# Variants of a nanobody against a Rhizobiaceae response regulator

The target was a response regulator from Rhizobiaceae: MYSRTVLVVDDEPLIRMLLMEALEDEGFHVLEASNVLEAVVVFGTHDIDALVTDVDMPGPLNGFDLVDLVAKQGRRIAIVVTSGRHLGGDRVLPSSSKFLPKPYLISEVVEALAEVVPIETSLAS

The starting nanobody, numbered sequentially along its chain, was: DVQLVESGGGLVQPGGSLRLSCAASGFIDHLQAEGWFRQAPGKEREFIGGINRRRGRKYYAVSVKGRFTISRDNSKNTLYLQMNSLRPEDTAVYYCAAVDKDTIPPRDSLYYWGQGTLVTVSS

Modelled complex:
Amino acid sequence: MYSRTVLVVDDEPLIRMLLMEALEDEGFHVLEASNVLEAVVVFGTHDIDALVTDVDMPGPLNGFDLVDLVAKQGRRIAIVVTSGRHLGGDRVLPSSSKFLPKPYLISEVVEALAEVVPIETSLAS
Amino acid sequence: DVQLVESGGGLVQPGGSLRLSCAASGFIDHLQAEGWFRQAPGKEREFIGGINRRRGRKYYAVSVKGRFTISRDNSKNTLYLQMNSLRPEDTAVYYCAAVDKDTIPPRDSLYYWGQGTLVTVSS
Repeated sequence: MYSRTVLVVDDEPLIRMLLMEALEDEGFHVLEASNVLEAVVVFGTHDIDALVTDVDMPGPLNGFDLVDLVAKQGRRIAIVVTSGRHLGGDRVLPSSSKFLPKPYLISEVVEALAEVVPIETSLAS
Repeated sequence: DVQLVESGGGLVQPGGSLRLSCAASGFIDHLQAEGWFRQAPGKEREFIGGINRRRGRKYYAVSVKGRFTISRDNSKNTLYLQMNSLRPEDTAVYYCAAVDKDTIPPRDSLYYWGQGTLVTVSS
């Protein structure tokens, strides 16, 4: 095992593809979901070390709801939240979360995960 | 500046086949991914499939998997959609789209879009 598993959740399929490629290039094992329901299934059937999720997705649940569900597991799950807006005053993210407003660079997602996931590949230089 | 031009749409009978083309021009060296979407009358735009330009990895929507194939001719900078076993529910305006790799903007600024080509599947 030389990789950590990341779940990428985004309803925009081409964004999801780009994020997966960038994370795979950094040595992560990457799984995908296009909405919260799919993401919950993946969490239930795989060991996930980190979550990258967009907030605004179709359906009854959004990325904040997914973060809340993941936080209840009590395991060390690194979380990166990307959003076009929506960090309202009544929404509190877990302390292990990083919030990246749009526009963001794909490299910022990679760097945010390196800060919160204990992996050997973060020693580059 | 990126320009995408679709072609190849038309009228076809159920069970038939059609091949769509999307020619890309302009500043295209920075494009990372390309794909096909469609929009039927009165419905939201639906993802059909996409391709990572560097790795060639392909993705398909469940509704078209096994019937549609995406391919790319790098020498012509042209993306293709081969549509087989067409059904009346495949009737839509088909759009190609592309994404730059540098920055992920808000949704309304994300894609370069073509103007679309109409596919009608009817007897």

None of these binders was made or assayed; all structures and binding effects were predicted.

## P106M and R107H

With P106M and R107H in the binder's CDR3, the modelled complex seemed more loosely bound. Arg107 had formed salt bridges with target Asp11 and Glu12 and a hydrogen bond to the Asp56 backbone, whereas histidine made no lasting contact. Met106 still lay against target Lys102 and added Pro103, so losing arginine from an acidic patch was the likelier cause.

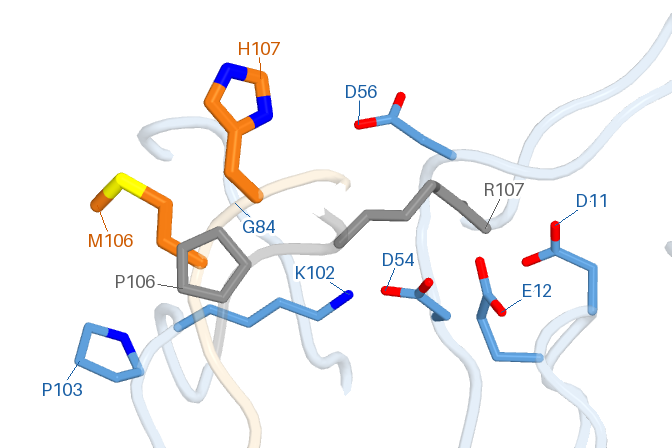
R107H and P106M, with old side chains in gray and new in orange, beside target residues in blue, including Asp11, Glu12 and Lys102. Each close-up shows one of several predicted models, with close polar atoms joined by dashes; the text follows the consensus of the predictions, so the two can differ.

## Q32W and R107Y

Q32W and R107Y produced looser predicted binding than the parent sequence, still the starting nanobody. In CDR1, Trp32 rested on target Leu18 as glutamine had. Tyr107 gave up arginine's acidic partners and only grazed target Gly84 and Arg85, suggesting that a neutral ring could not replace the positive charge.

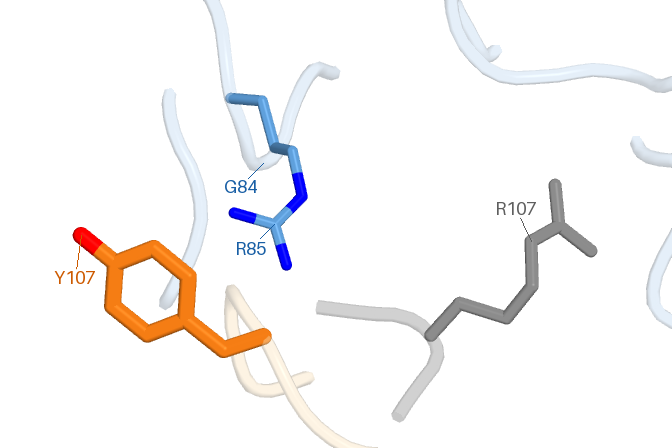
R107Y near target Gly84 and Arg85, with the old binder overlaid on the new pose.

## V99M

The interface with V99M was predicted to be better than that of the parent sequence. This CDR3 position kept its contacts with target Leu14 and Leu18 and now reached Ile15, so the longer, flexible methionine probably covered the hydrophobic helix face more fully. Binder Asn52 and Pro106 also gained contacts with target Met17 and Pro103, respectively. The change was carried forward.

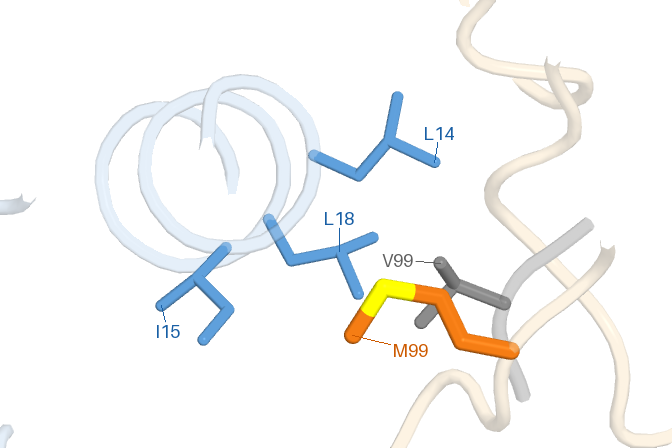
V99M beside target Leu14, Ile15 and Leu18.

## G50Y and R54N

With G50Y and R54N in CDR2, the modelled complex seemed much more loosely bound. Tyr50 contacted target Leu14 and Met17, which glycine had scarcely reached, and hydrogen-bonded to Glu21. However, Arg54's salt bridge to target Asp25 vanished, and binder Asn52 left Met17. The missing charge, crowding by the ring, or both could have been responsible.

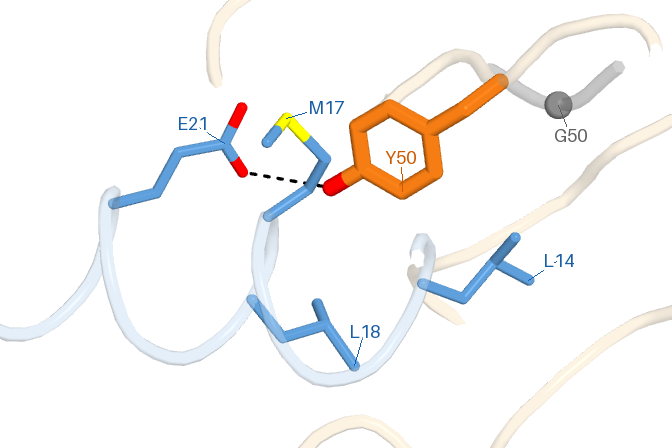
G50Y beside target Leu14, Met17, Leu18 and Glu21.

## Y59M and P105Q

Y59M and P105Q produced tighter predicted binding than the parent sequence, and both were kept. In CDR2, Tyr59 had contacted target Met17 and hydrogen-bonded to Glu32. Methionine lost that bond but spanned Pro13 and Met17, perhaps fitting this nonpolar surface better. Gln105, like proline, only brushed target Lys102 and Pro103, although it might have altered CDR3's flexibility. The two contributions could not be separated.

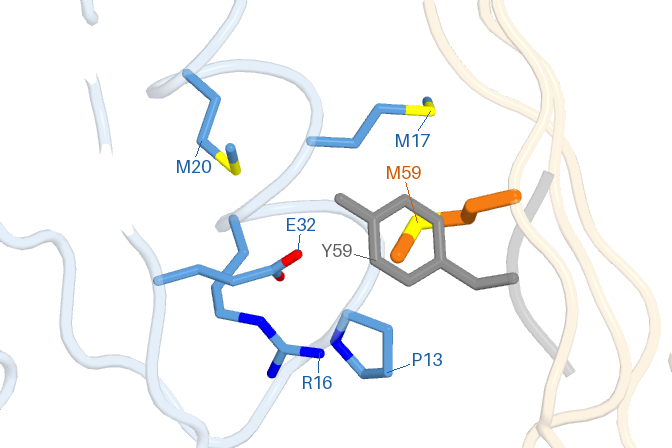
Y59M among target residues including Pro13, Met17 and Glu32.

## N52F and R107I

The interface with N52F and R107I was predicted to be far worse than that of the parent sequence. Phe52 gained nonpolar contacts with target Leu14 and Met17 but could not maintain asparagine's hydrogen bond to Glu21. Ile107 still touched target Glu12, without arginine's salt bridges or its bond to Asp56. Added hydrophobic contact apparently did not repay these polar losses.

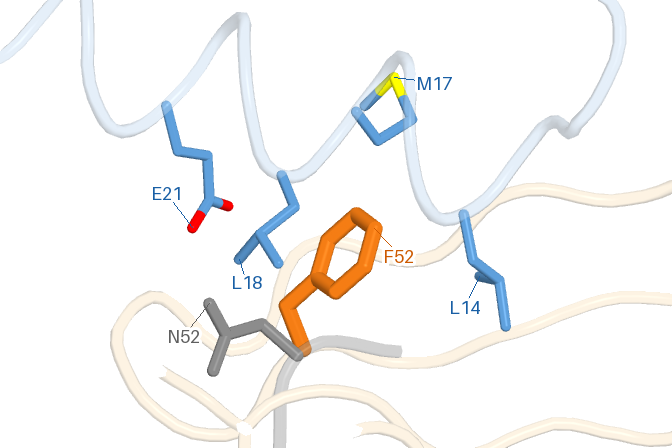
N52F beside target Leu14, Met17, Leu18 and Glu21.

## E34W and M59F

With E34W and M59F, the modelled complex seemed more loosely bound. Position 34 in CDR1 hardly reached target Leu14 with either side chain. Phe59 retained target Met17 but lost Pro13, which tyrosine had also missed. A rigid ring may have suited this surface less well, though a cost from Trp34 could not be excluded.

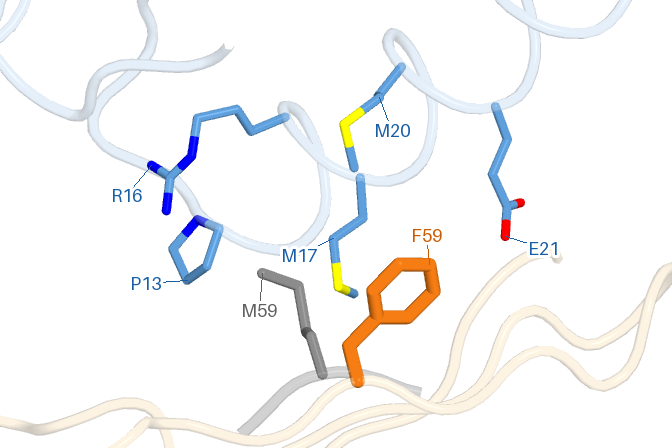
M59F among target residues including Pro13 and Met17.

## D102Y and Q105D

D102Y and Q105D in CDR3 produced much looser predicted binding than the parent sequence. Tyr102 preserved the backbone hydrogen bond with target Ile106, and Asp105 settled against Pro103. Further along the loop, however, Arg107 lost its salt bridges to target Asp11 and Glu12, and Tyr111 its packing against Glu12. One or both changes may have disturbed the loop's placement.

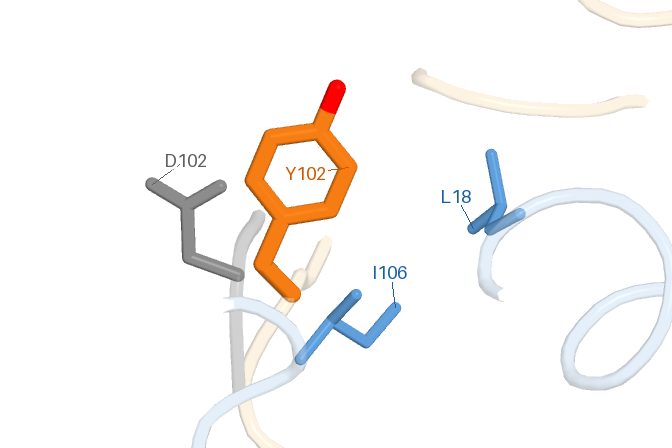
D102Y with target Leu18 and Ile106.

## P106D

The interface with P106D was predicted to be worse than that of the parent sequence. Proline had rested against target Lys102, whereas aspartate only skimmed Lys102 and Gly84, forming no salt bridge despite the nearby positive charge. Proline's nonpolar ring, and possibly its restraint of the backbone, seemed more useful here.

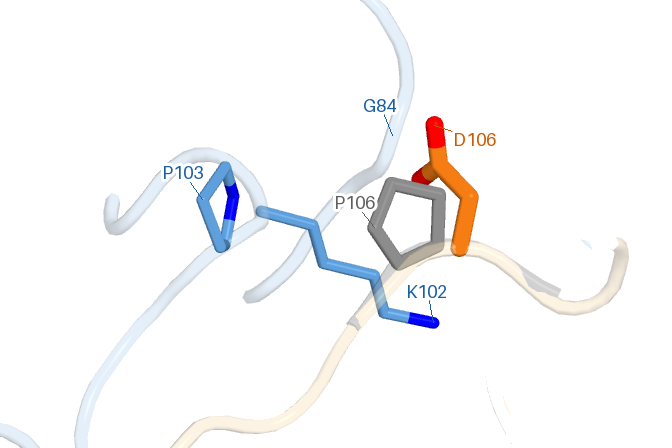
P106D beside target Gly84, Lys102 and Pro103.

## M59R and I104M

With M59R and I104M, the modelled complex seemed far more loosely bound. Arg59 gained a salt bridge to target Glu32, but lost Pro13 and approached the like charge of Arg16. Met104 retained isoleucine's contacts with target Ile15, Tyr104 and Ile106. Repulsion and poorer packing at position 59 offered the clearer explanation, although neither change was tried alone.

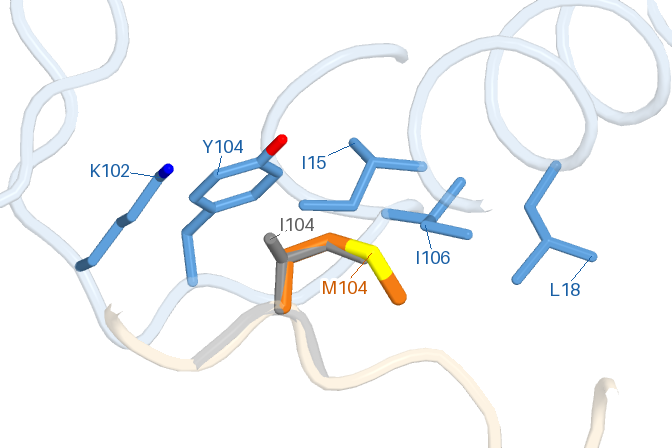
I104M among target residues including Ile15, Tyr104 and Ile106.

## D102F and L110S

D102F and L110S produced much looser predicted binding than the parent sequence. Phe102 kept the backbone bond to target Ile106, but the small, polar Ser110 lost leucine's contacts with Glu12 and Ile15. Binder Arg107 also lost its bridge to Asp11. These losses in CDR3 may have outweighed the salt bridges gained by binder Arg54 and Arg55.

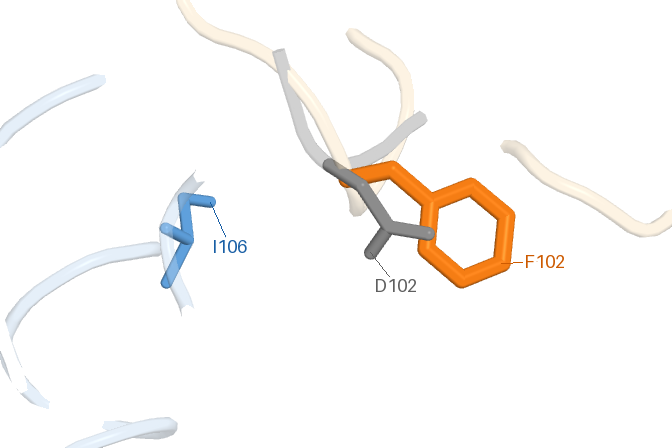
D102F beside target Ile106.

## M59L and D102L

The interface with M59L and D102L was predicted to be worse than that of the parent sequence. Leu59 covered target Pro13 and Met17 as methionine had, while Leu102 lost the backbone hydrogen bond with target Ile106. That loss may have mattered, but the aromatic replacements had kept the bond in poorer designs, so Asp102 might also have supported the loop's shape.

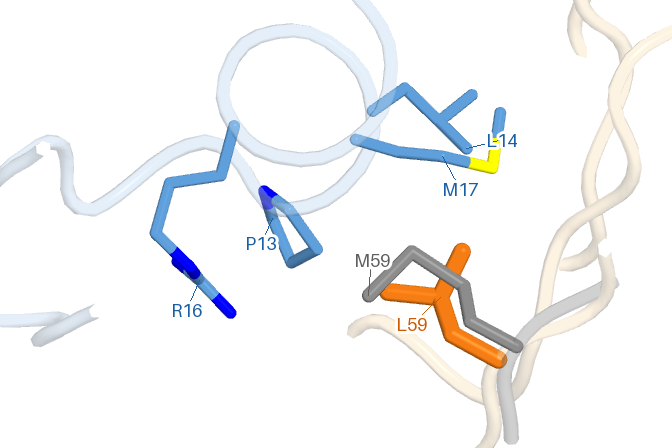
M59L beside target Pro13, Leu14, Arg16 and Met17.

## R55N and R57Y

With R55N and R57Y in CDR2, the modelled complex seemed more tightly bound, and both changes were kept. Their respective salt bridges to target Asp25 and Glu24 disappeared; Asn55 only grazed Glu21, while Tyr57 stayed against Met17. Meanwhile, target Glu21 gained a hydrogen bond from binder Gln32 and a salt bridge from Arg54. Thinning the arginine cluster may have let neighbouring side chains settle more favorably, though neither change could be credited alone.

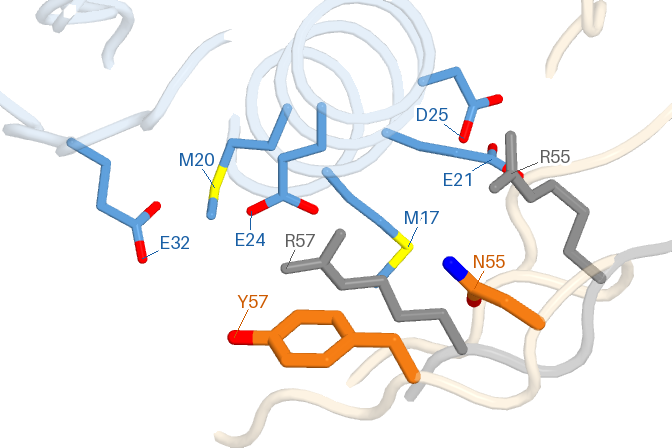
R57Y and R55N among target residues including Met17, Glu21, Glu24 and Asp25.

## A33V

A33V in CDR1 produced predicted binding about equivalent to that of the parent sequence and was not kept. Valine added target Met17 to alanine's contacts with Leu14 and Leu18, but binder Met99 lost Leu18. The gain and loss may have cancelled.

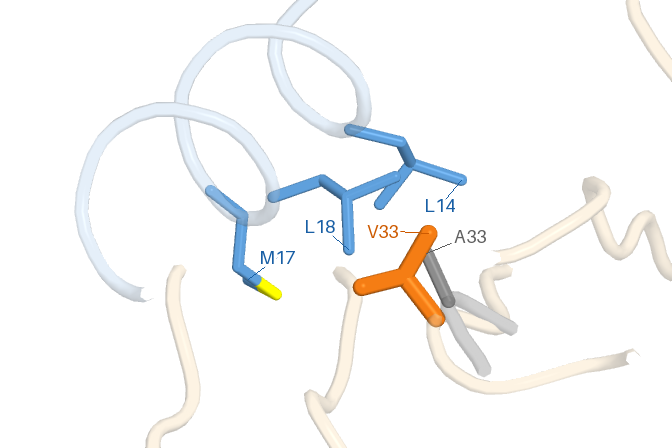
A33V beside target Leu14, Met17 and Leu18.

## I104V

The interface with I104V was predicted to be about equal to that of the parent sequence, which was retained. Valine preserved the contacts with target Ile15, Tyr104 and Ile106 and the backbone bond to Tyr104, and also touched Lys102. A slightly smaller branched side chain appeared sufficient.

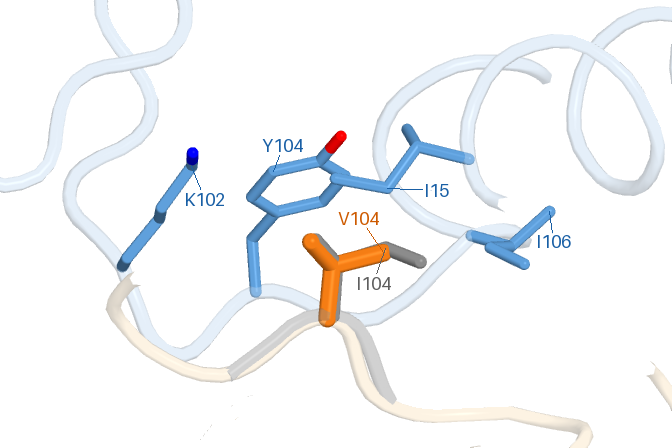
I104V beside target Ile15, Lys102, Tyr104 and Ile106.

## A33K

With A33K, the modelled complex seemed much more loosely bound. Lysine formed a salt bridge with target Glu21, but binder Gln32 and Met99 lost contact with Leu18, and Asn52 with Met17. A long, charged side chain on this hydrophobic face probably displaced its neighbours.

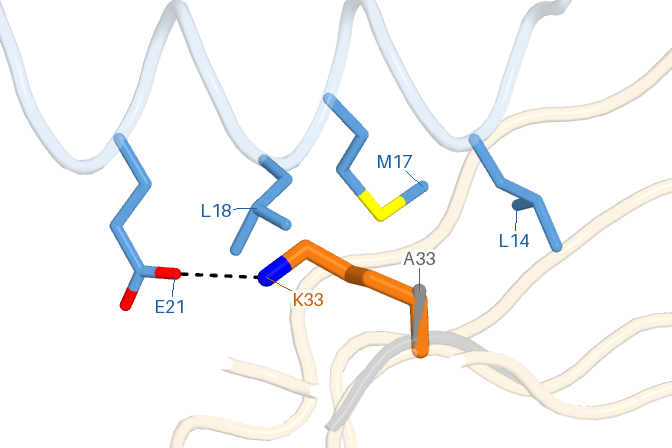
A33K beside target Leu14, Met17, Leu18 and Glu21.

## V99M, Y59M, P105Q, R55N and R57Y together

The best design carried these changes and was predicted to bind far better than the starting nanobody, with a confidently modelled interface.

Its sequence was: DVQLVESGGGLVQPGGSLRLSCAASGFIDHLQAEGWFRQAPGKEREFIGGINRRNGYKMYAVSVKGRFTISRDNSKNTLYLQMNSLRPEDTAVYYCAAMDKDTIQPRDSLYYWGQGTLVTVSS

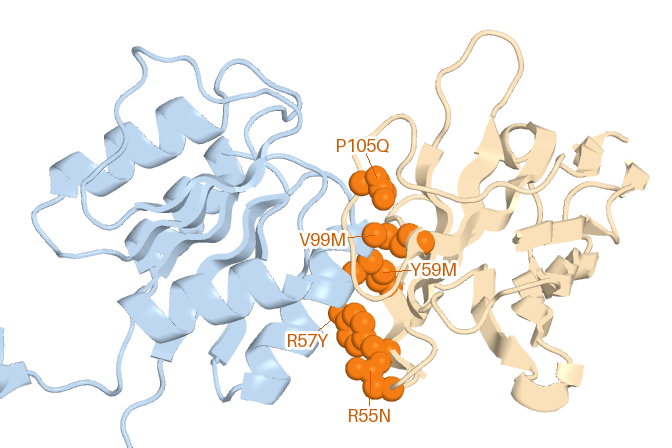
The final complex, with the target in pale blue, the binder in pale orange and side chains differing from the start as orange spheres.

The predictions favored nonpolar coverage of the target helix from Pro13 to Leu18, with flexible methionines at binder positions 59 and 99, leucine at 110 and a small alanine or valine at 33. Along target Lys102 to Ile106, they favored isoleucine or valine at binder position 104, proline at 106 and, on the evidence of paired changes only, aspartate at 102.

The preferred polar contacts were specific: binder Arg107 at target Asp11, Glu12 and Asp56, Tyr111 at Glu12, and Gln32, Asn52 and Arg54 around Glu21, with neutral residues at 55 and 57. The predictions argued against replacing Arg107, placing lysine at 33 or aspartate at 106, and probably against rings or positive charge at 59. A new salt bridge was no assurance of tighter predicted binding when nearby hydrophobic contacts were lost.